The target is a DUF2605 domain-containing protein from the Terrabacteria group, possibly just one domain of it: MLNSNLPESELLKTLLKPLLQDFQYWFGRSRSLLETETINFLTAEEQANLLERIKQAQQEVNAAQILFEATGEQVGIEMAVLAPWHHLVTECWKVAMRLRLQQSQTRLEN

The starting design is an 84-residue minibinder: MSDDDKEFMKLFKEFMKKWKKRYEALIEIEAKKSKDRDPDEIEKELKAAEDLFNENLPFLEHFMKEWNKLEKEWKKENKKKKKK

Structure prediction before any mutation:
């Protein structure tokens, strides 16, 4: 639980703004990876599907950021909206981490 | 290990430490704004955050174990290479 004497608008700003920025960071990083690398453990269709879902999620997060700013940083966000983004970013992490483990193991064995 | 690998892991660990508390705090703030919010609905949202956390635990534990093994091997190799 937050232990804060800050106004609710400041608490929401300190929590939601960085969270939305974190989603954009992770989706952006994953998009760049999928646009520049052939992922050997995904089919071309699986990779294209994931990339498309990431692009859609980026638009959704951007819209949430715009709404948050336009309402004076007063609008919260529901778990029904956050959960799909969290699931998607978890998929992104699985791909990125598996690739990094493969690359790191190869370098270590040399 | 590359500088990019180190930054990735640092940011991932920071996000994972914070996300559950962030979601719970956002739910609590929203609950305070509504005089008519059903307590059962707030509890369902808190349960959803907990479920999301538990869903990710096996992946986190597995990845962290594998990564820690690699970090130890990289440290050993770097010590050997510094004898130049």
């Amino acid at each position: 639980m937050l232990n804060s004497n800050l106004p609710e608008s400041e608490l929401l700003k300190t929590l939601l703004k960085p969270l939305l920025q974190d989603f954009q960071y992770w989706f952006g990083r994953s998009r760049s990876l999928l646009e520049t690398e052939t992922i050997n453990f995904l089919t071309a269709e699986e990779q294209a599907n994931l990339l498309e879902r990431i692009k859609q999620a980026q638009q959704e997060v951007n819209a949430a950021q715009i709404l948050f700013e336009a309402t004076g940083e007063q609008v919260g966000i529901e778990m029904a909206v956050l959960a799909p983004w969290h699931h998607l970013v978890t998929e992104c992490w699985k791909v990125a981490m598996r690739l990094r483990l493969q690359q790191s193991q190869t370098r270590l064995e040399n | 290990m590359s500088d990019d690998d180190k930054e990735f892991m640092k940011l991932f660990k920071e996000f994972m430490k914070k996300w559950k508390k962030r979601y719970e705090a956002l739910i609590e703030i929203e609950a305070k704004k509504s005089k008519d919010r059903d307590p059962d609905e707030i509890e369902k949202e808190l349960k959803a955050a907990e479920d999301l956390f538990n869903e990710n635990l096996p992946f986190l534990e597995h990845f962290m174990k594998e990564w820690n093994k690699l970090e130890k091997e990289w440290k050993k190799e770097n010590k050997k290479k510094k004898k130049k």

The site is largely helical, and the binder lays two helices across it. Target Trp26, Trp93 and Met97 form a hydrophobic middle, with target Leu19, Met79 and His86 to one side and target Arg29, Arg100 and Leu101 to the other. Below, residues belong to the binder unless marked as the target's. Every structure and outcome here reflects a computed prediction rather than a laboratory measurement.

## Variant 1

What happens when S2L, F15V and L52E are made together?

Result: A much weaker binder is expected. In the start, Phe15 on the first helix meets target Leu19, Asp22 and Trp93, while Leu52 on the second meets target Ala83, His86 and His87. Loop residue Ser2 only grazes the target. The variant cannot be placed reliably, so no new contacts explain the loss.

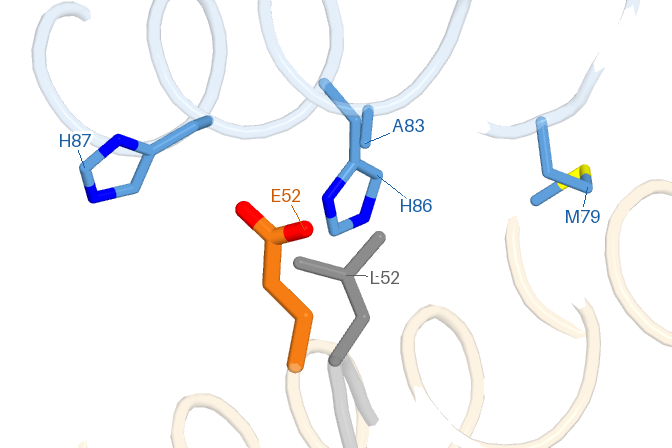
L52E beside target Ala83, His86 and His87, with the old side chain gray, the new one orange and target residues blue. Here and below, any dashes link polar atoms that lie close in one sampled model; the description keeps to bonds found in a majority of the models.

## Variant 2

How does the start respond to F15M with L52F?

Result: This variant is expected to be a weaker binder. Met15 keeps target Asp22 and Trp93 but loses target Leu19, and the bulkier Phe52 shifts from target Ala83 toward Thr90. Tyr23 also loses its hydrogen bond to target His86. Either swap could be responsible.

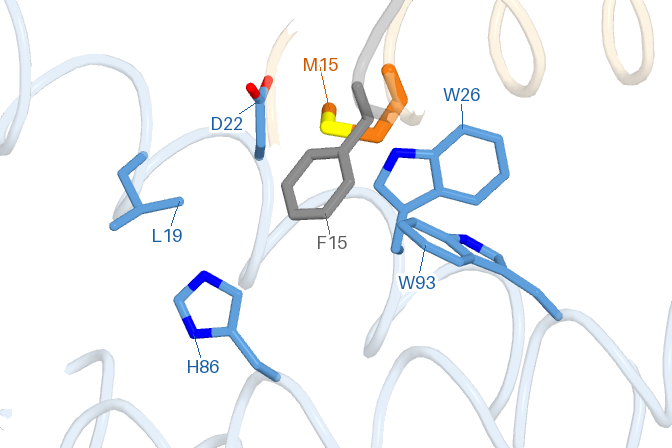
F15M among target Leu19, Asp22 and Trp93.

## Variant 3

What if L52F is paired with F63V?

Result: The prediction is for a much weaker binder. Phe52 shifts as before. Farther along the second helix, the small Val63 keeps target Met97 but trades target Leu101 for Trp93. Phe15 loses target Leu19 and Trp93, suggesting that the pair disturbs packing on both helices.

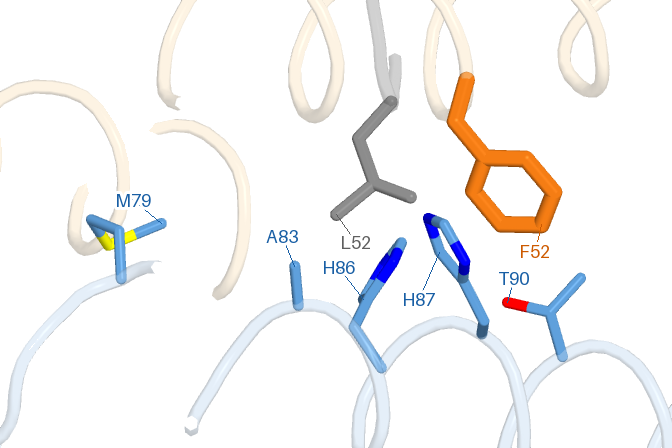
L52F near target Ala83, His86, His87 and Thr90.

## Variant 4

Where do L11F, E30H and E55D take the design?

Result: They are expected to make it a much weaker binder. Phe11 touches target Tyr25 and Trp26 just as leucine did, and positions 30 and 55 have little contact before or after. Glu45 now lies near target Glu78, a possible repulsion, but the contacts hardly explain so large a drop.

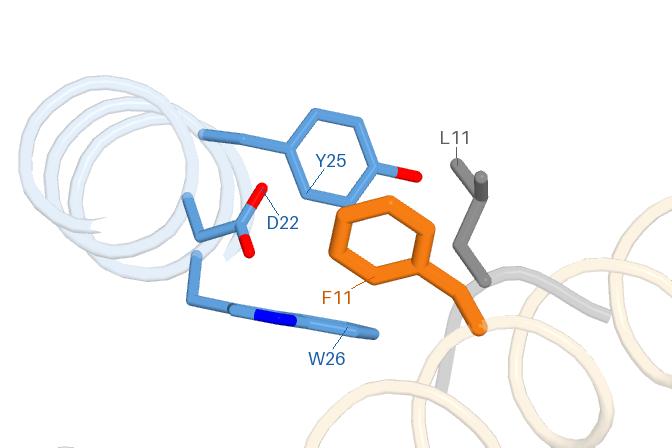
L11F next to target Tyr25 and Trp26.

## Variant 5

What does F15T do alone?

Result: It is expected to give a stronger binder, which becomes the current lead. Thr15 gives up target Leu19 and Asp22, keeps target Trp93 and hydrogen-bonds to target Trp26. Target Asp22 gains a salt bridge with Lys18 and a hydrogen bond with Trp19. A small hydroxyl side chain may suit the target's indole while leaving the nearby acid open to polar partners.

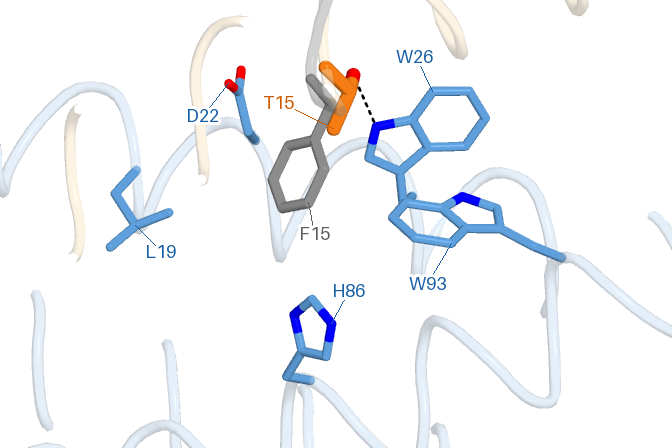
F15T with target Asp22, Trp26 and Trp93.

## Variant 6

With Thr15 in place, how do W19N and F59E fare?

Result: A stronger binder is predicted, and both swaps carry forward. Trp19 covered a broad patch including target Leu19, His86 and Trp93, whereas Asn19 only brushes target Leu19. Glu59 keeps phenylalanine's contact with target Lys94 and adds a salt bridge. Charge pairing or relief of crowding might explain the gain, but neither swap is isolated.

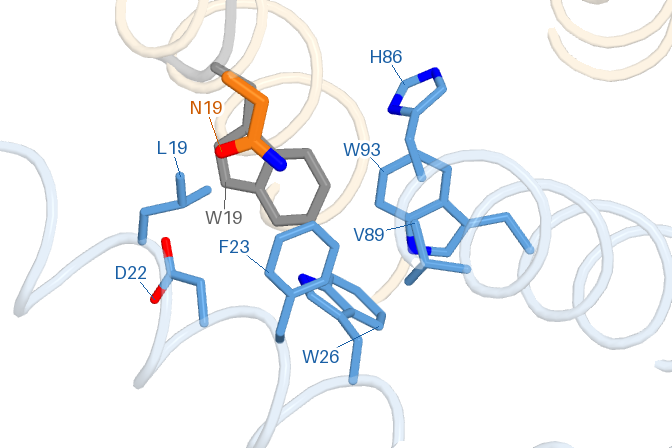
W19N facing target Leu19, Asp22, His86 and Trp93.

## Variant 7

What follows from adding M16I, Y23F and K32N?

Result: This is expected to be a stronger binder, and all three join the current lead. Ile16 stays against target Trp93, and Asn32 has no lasting contact. Lacking a hydroxyl, Phe23 loses the hydrogen bond to target His86, but keeps its packing and adds target Ala83. Asn19 now bonds to that histidine, an exchange that may contribute.

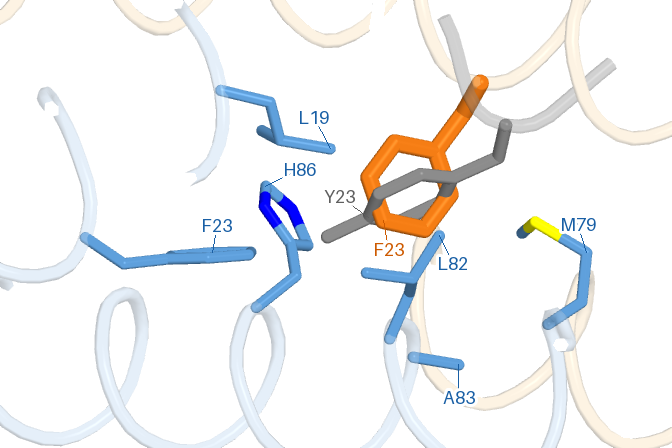
Y23F among target Leu19, Met79, Leu82, Ala83 and His86.

## Variant 8

How does W67L affect the current lead?

Result: The swap is expected to yield a weaker binder. Trp67, on the second helix, spans target Arg100, Leu101 and Ser104, while leucine reaches only the first two. Asn19 also loses packing against target His86. Hydrophobicity alone seems insufficient here, and the ring's breadth probably matters.

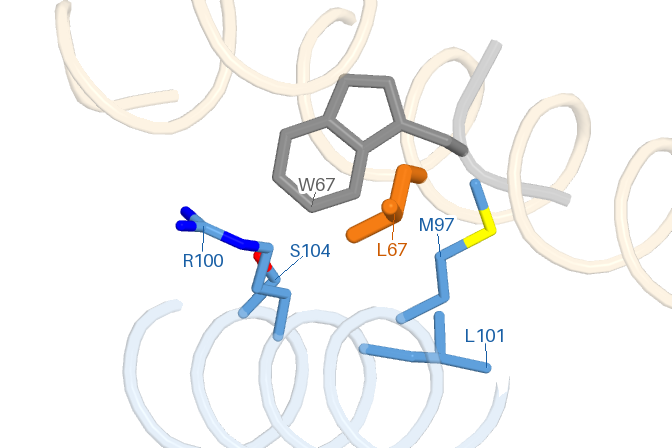
W67L beside target Arg100, Leu101 and Ser104.

## Variant 9

What comes of combining L11E, N56V and F63I?

Result: Binding is predicted to be much weaker. Glu11 gains a salt bridge with target Arg29, but Val56 cannot make asparagine's hydrogen bonds to target Thr90 and Lys94. Ile63 leaves target Lys94, Met97 and Leu101 for Trp93. The second helix's losses plausibly outweigh the new charge pair.

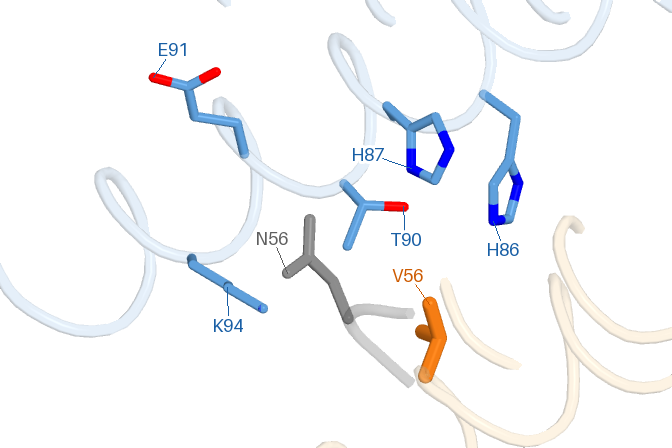
N56V near target Thr90 and Lys94.

## Variant 10

What about F8D, K20M and E45M?

Result: Together they are expected to make a much weaker binder. Phe8, early in the first helix, nestles among target Trp26, Arg29, Ala96, Met97 and Arg100. Asp8 pairs with both arginines but loses the packing, and Asp4 loses its bridges to them. The methionines make little or no contact, so F8D is the main suspect.

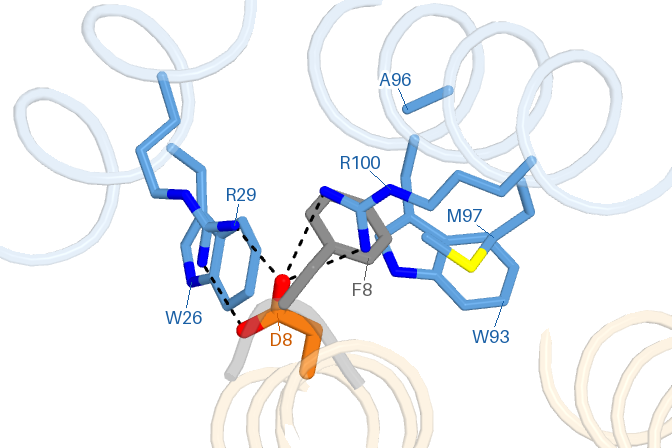
F8D among target Trp26, Arg29, Met97 and Arg100.

## Variant 11

How does N56V fare alongside K81E?

Result: A weaker binder is expected. Position 81 has no stable target contact in either form. Val56 still touches target Thr90 but loses target Lys94 and the hydrogen bonds to both, which suggests that this spot prefers a polar amide to a similarly sized hydrocarbon.

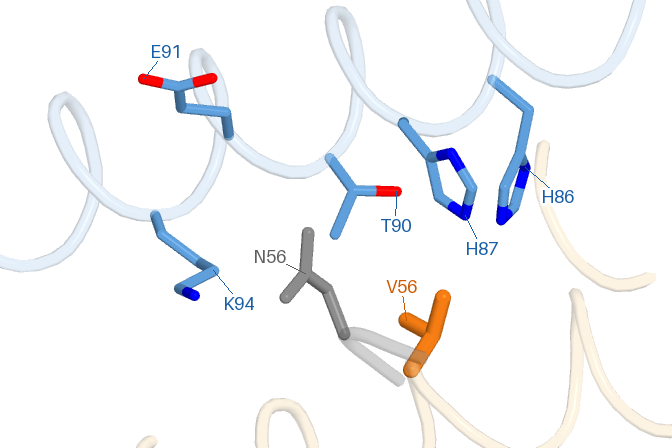
N56V with target His87, Thr90 and Lys94.

## Variant 12

What does L11E do by itself?

Result: Predicted binding is about the same, and Leu11 stays. Glu11 remains against target Trp26, hydrogen-bonds to target Tyr25 and pairs with target Arg29, perhaps offsetting the lost hydrophobic packing. This points to the other two swaps as the likelier trouble in variant 9.

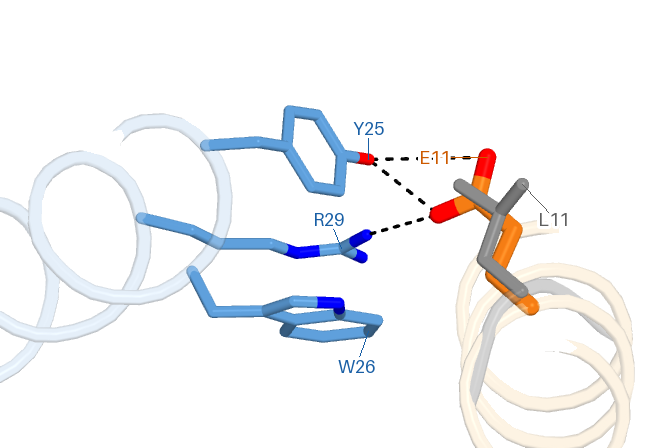
L11E beside target Tyr25, Trp26 and Arg29.

## Variant 13

What is the effect of E45M with W74E?

Result: The variant is expected to be a weaker binder. Position 45 holds no lasting contact either way. Trp74, late in the second helix, rests against target Arg107 and Leu108, while Glu74 engages neither, despite the arginine's opposite charge. Losing the ring is the likelier cause.

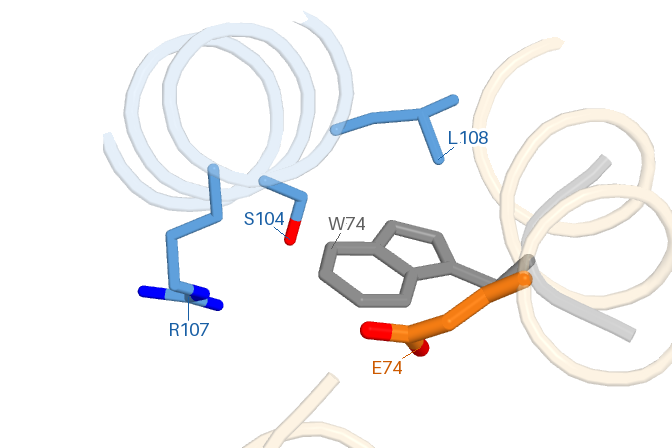
W74E near target Ser104, Arg107 and Leu108.

## Variant 14

Does moving a side-chain branch with I29L matter?

Result: An about equally strong binder is expected, and the current lead keeps Ile29. Isoleucine lies against target Glu8 and Leu11, whereas leucine only skims target Glu8 and Leu12. Close packing at this edge of the site appears to count for little.

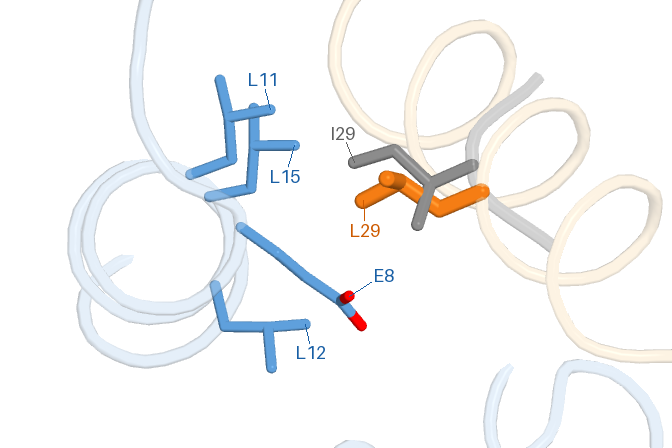
I29L next to target Glu8, Leu11 and Leu12.

## Variant 15

How do F8D, L52F and W74E behave together?

Result: The expectation is a much weaker binder. Asp8 again trades packing for salt bridges, and Glu74 merely grazes target Leu108. Phe52 keeps target Ala83 but exchanges target Pro84 and His87 for His86. With three patches altered, the blame cannot be divided.

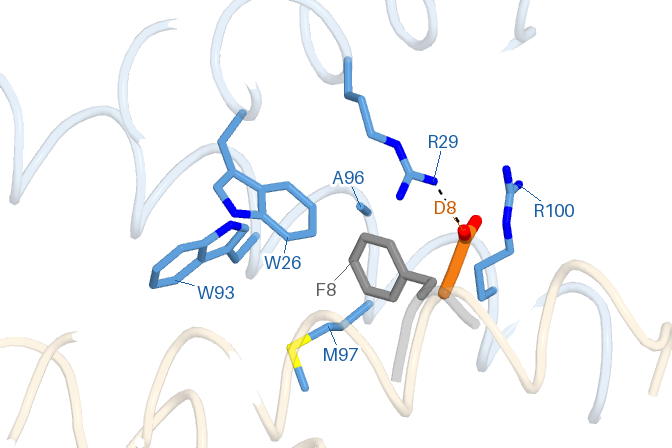
F8D facing target Arg29, Ala96 and Arg100.

## Variant 16

What happens with M1S, N56V and W67L?

Result: This combination is predicted to bind much more weakly. Met1 had little contact to lose. Val56 moves from target Thr90 and Lys94 to His86, while Leu67 leaves the tryptophan's patch and only brushes target Met97. Changing two anchors on one helix may let the binder slip.

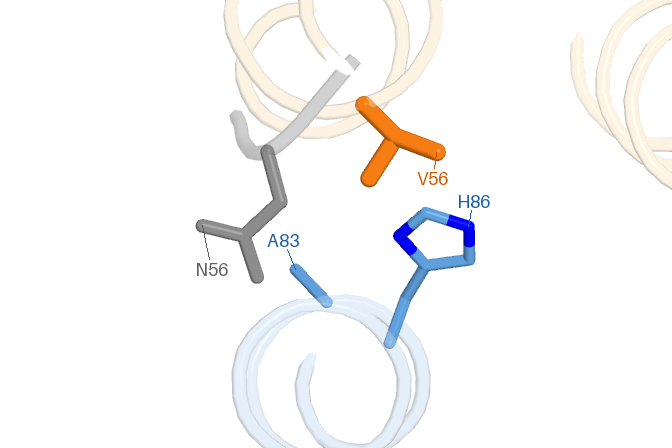
N56V near target Ala83 and His86, with the old binder overlaid on the new pose.

## Variant 17

And F8D on its own?

Result: It is expected to produce a weaker binder. Asp8 bridges to target Arg29 and Arg100, but Asp4 loses those same partners, and position 8 no longer touches target Trp26, Ala96 or Met97. The swap seems merely to relocate charge pairs while emptying a hydrophobic pocket.

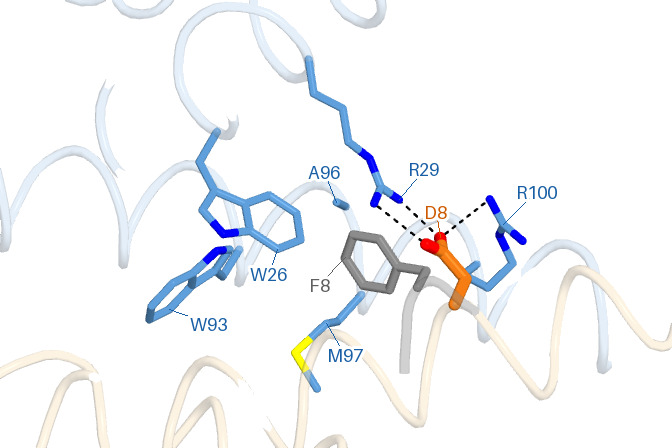
F8D with target Trp26, Arg29, Ala96, Met97 and Arg100.

## Variant 18

What if F8D is joined by W74E?

Result: A much weaker binder is predicted. Asp8 again takes over the salt bridges of Asp4, while Glu74 touches target Leu108 but loses target Arg107. The drop exceeds that of F8D alone, suggesting that each aromatic ring contributes.

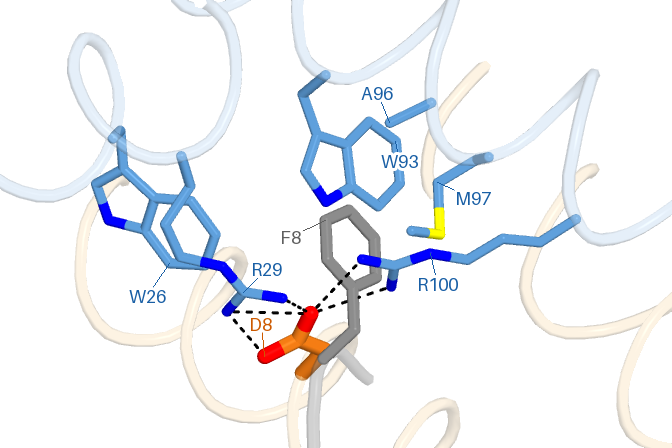
F8D beside target Arg29, Trp93 and Arg100.

## The final design

Variant 7 is the best overall, carrying F15T, M16I, W19N, Y23F, K32N and F59E. It is expected to be a much stronger binder than the start, and its interface is modelled with confidence.

Its sequence is: MSDDDKEFMKLFKETIKKNKKRFEALIEIEANKSKDRDPDEIEKELKAAEDLFNENLPELEHFMKEWNKLEKEWKKENKKKKKK

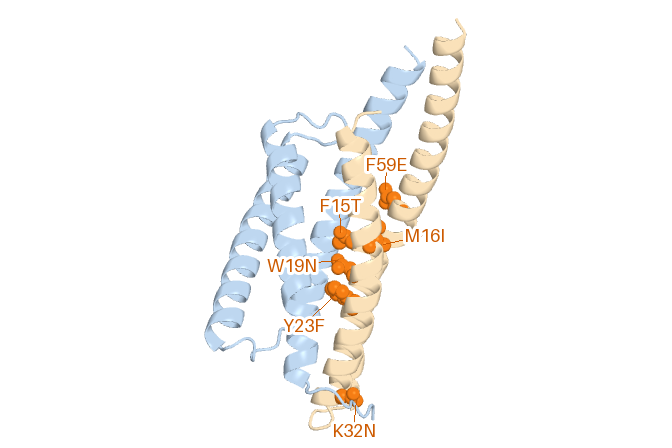
The final complex, with the target pale blue, the binder pale orange and side chains that differ from the start as orange spheres.

## What this target wants

The predictions favor large aromatics at one end of the site: Phe8 among target Trp26, Met97 and Arg100, Trp67 over target Leu101 and Ser104, and Trp74 against target Arg107 and Leu108. Leu52 and Phe63 also look worth keeping, though they change only alongside other swaps.

Toward the middle, they favor compact hydrogen-bonding residues: Thr15 at target Trp26 and probably Asn56 at target Thr90 and Lys94. Asn19 at target His86, Phe23 against target Met79 and Leu82, and Glu59 opposite target Lys94 are supported only as parts of combinations. Positions 11 and 29 tolerate glutamate and leucine, respectively.

The predictions argue against shrinking the aromatic anchors, removing the amide at position 56, or giving up a well-packed ring for salt bridges that a neighbor already supplies.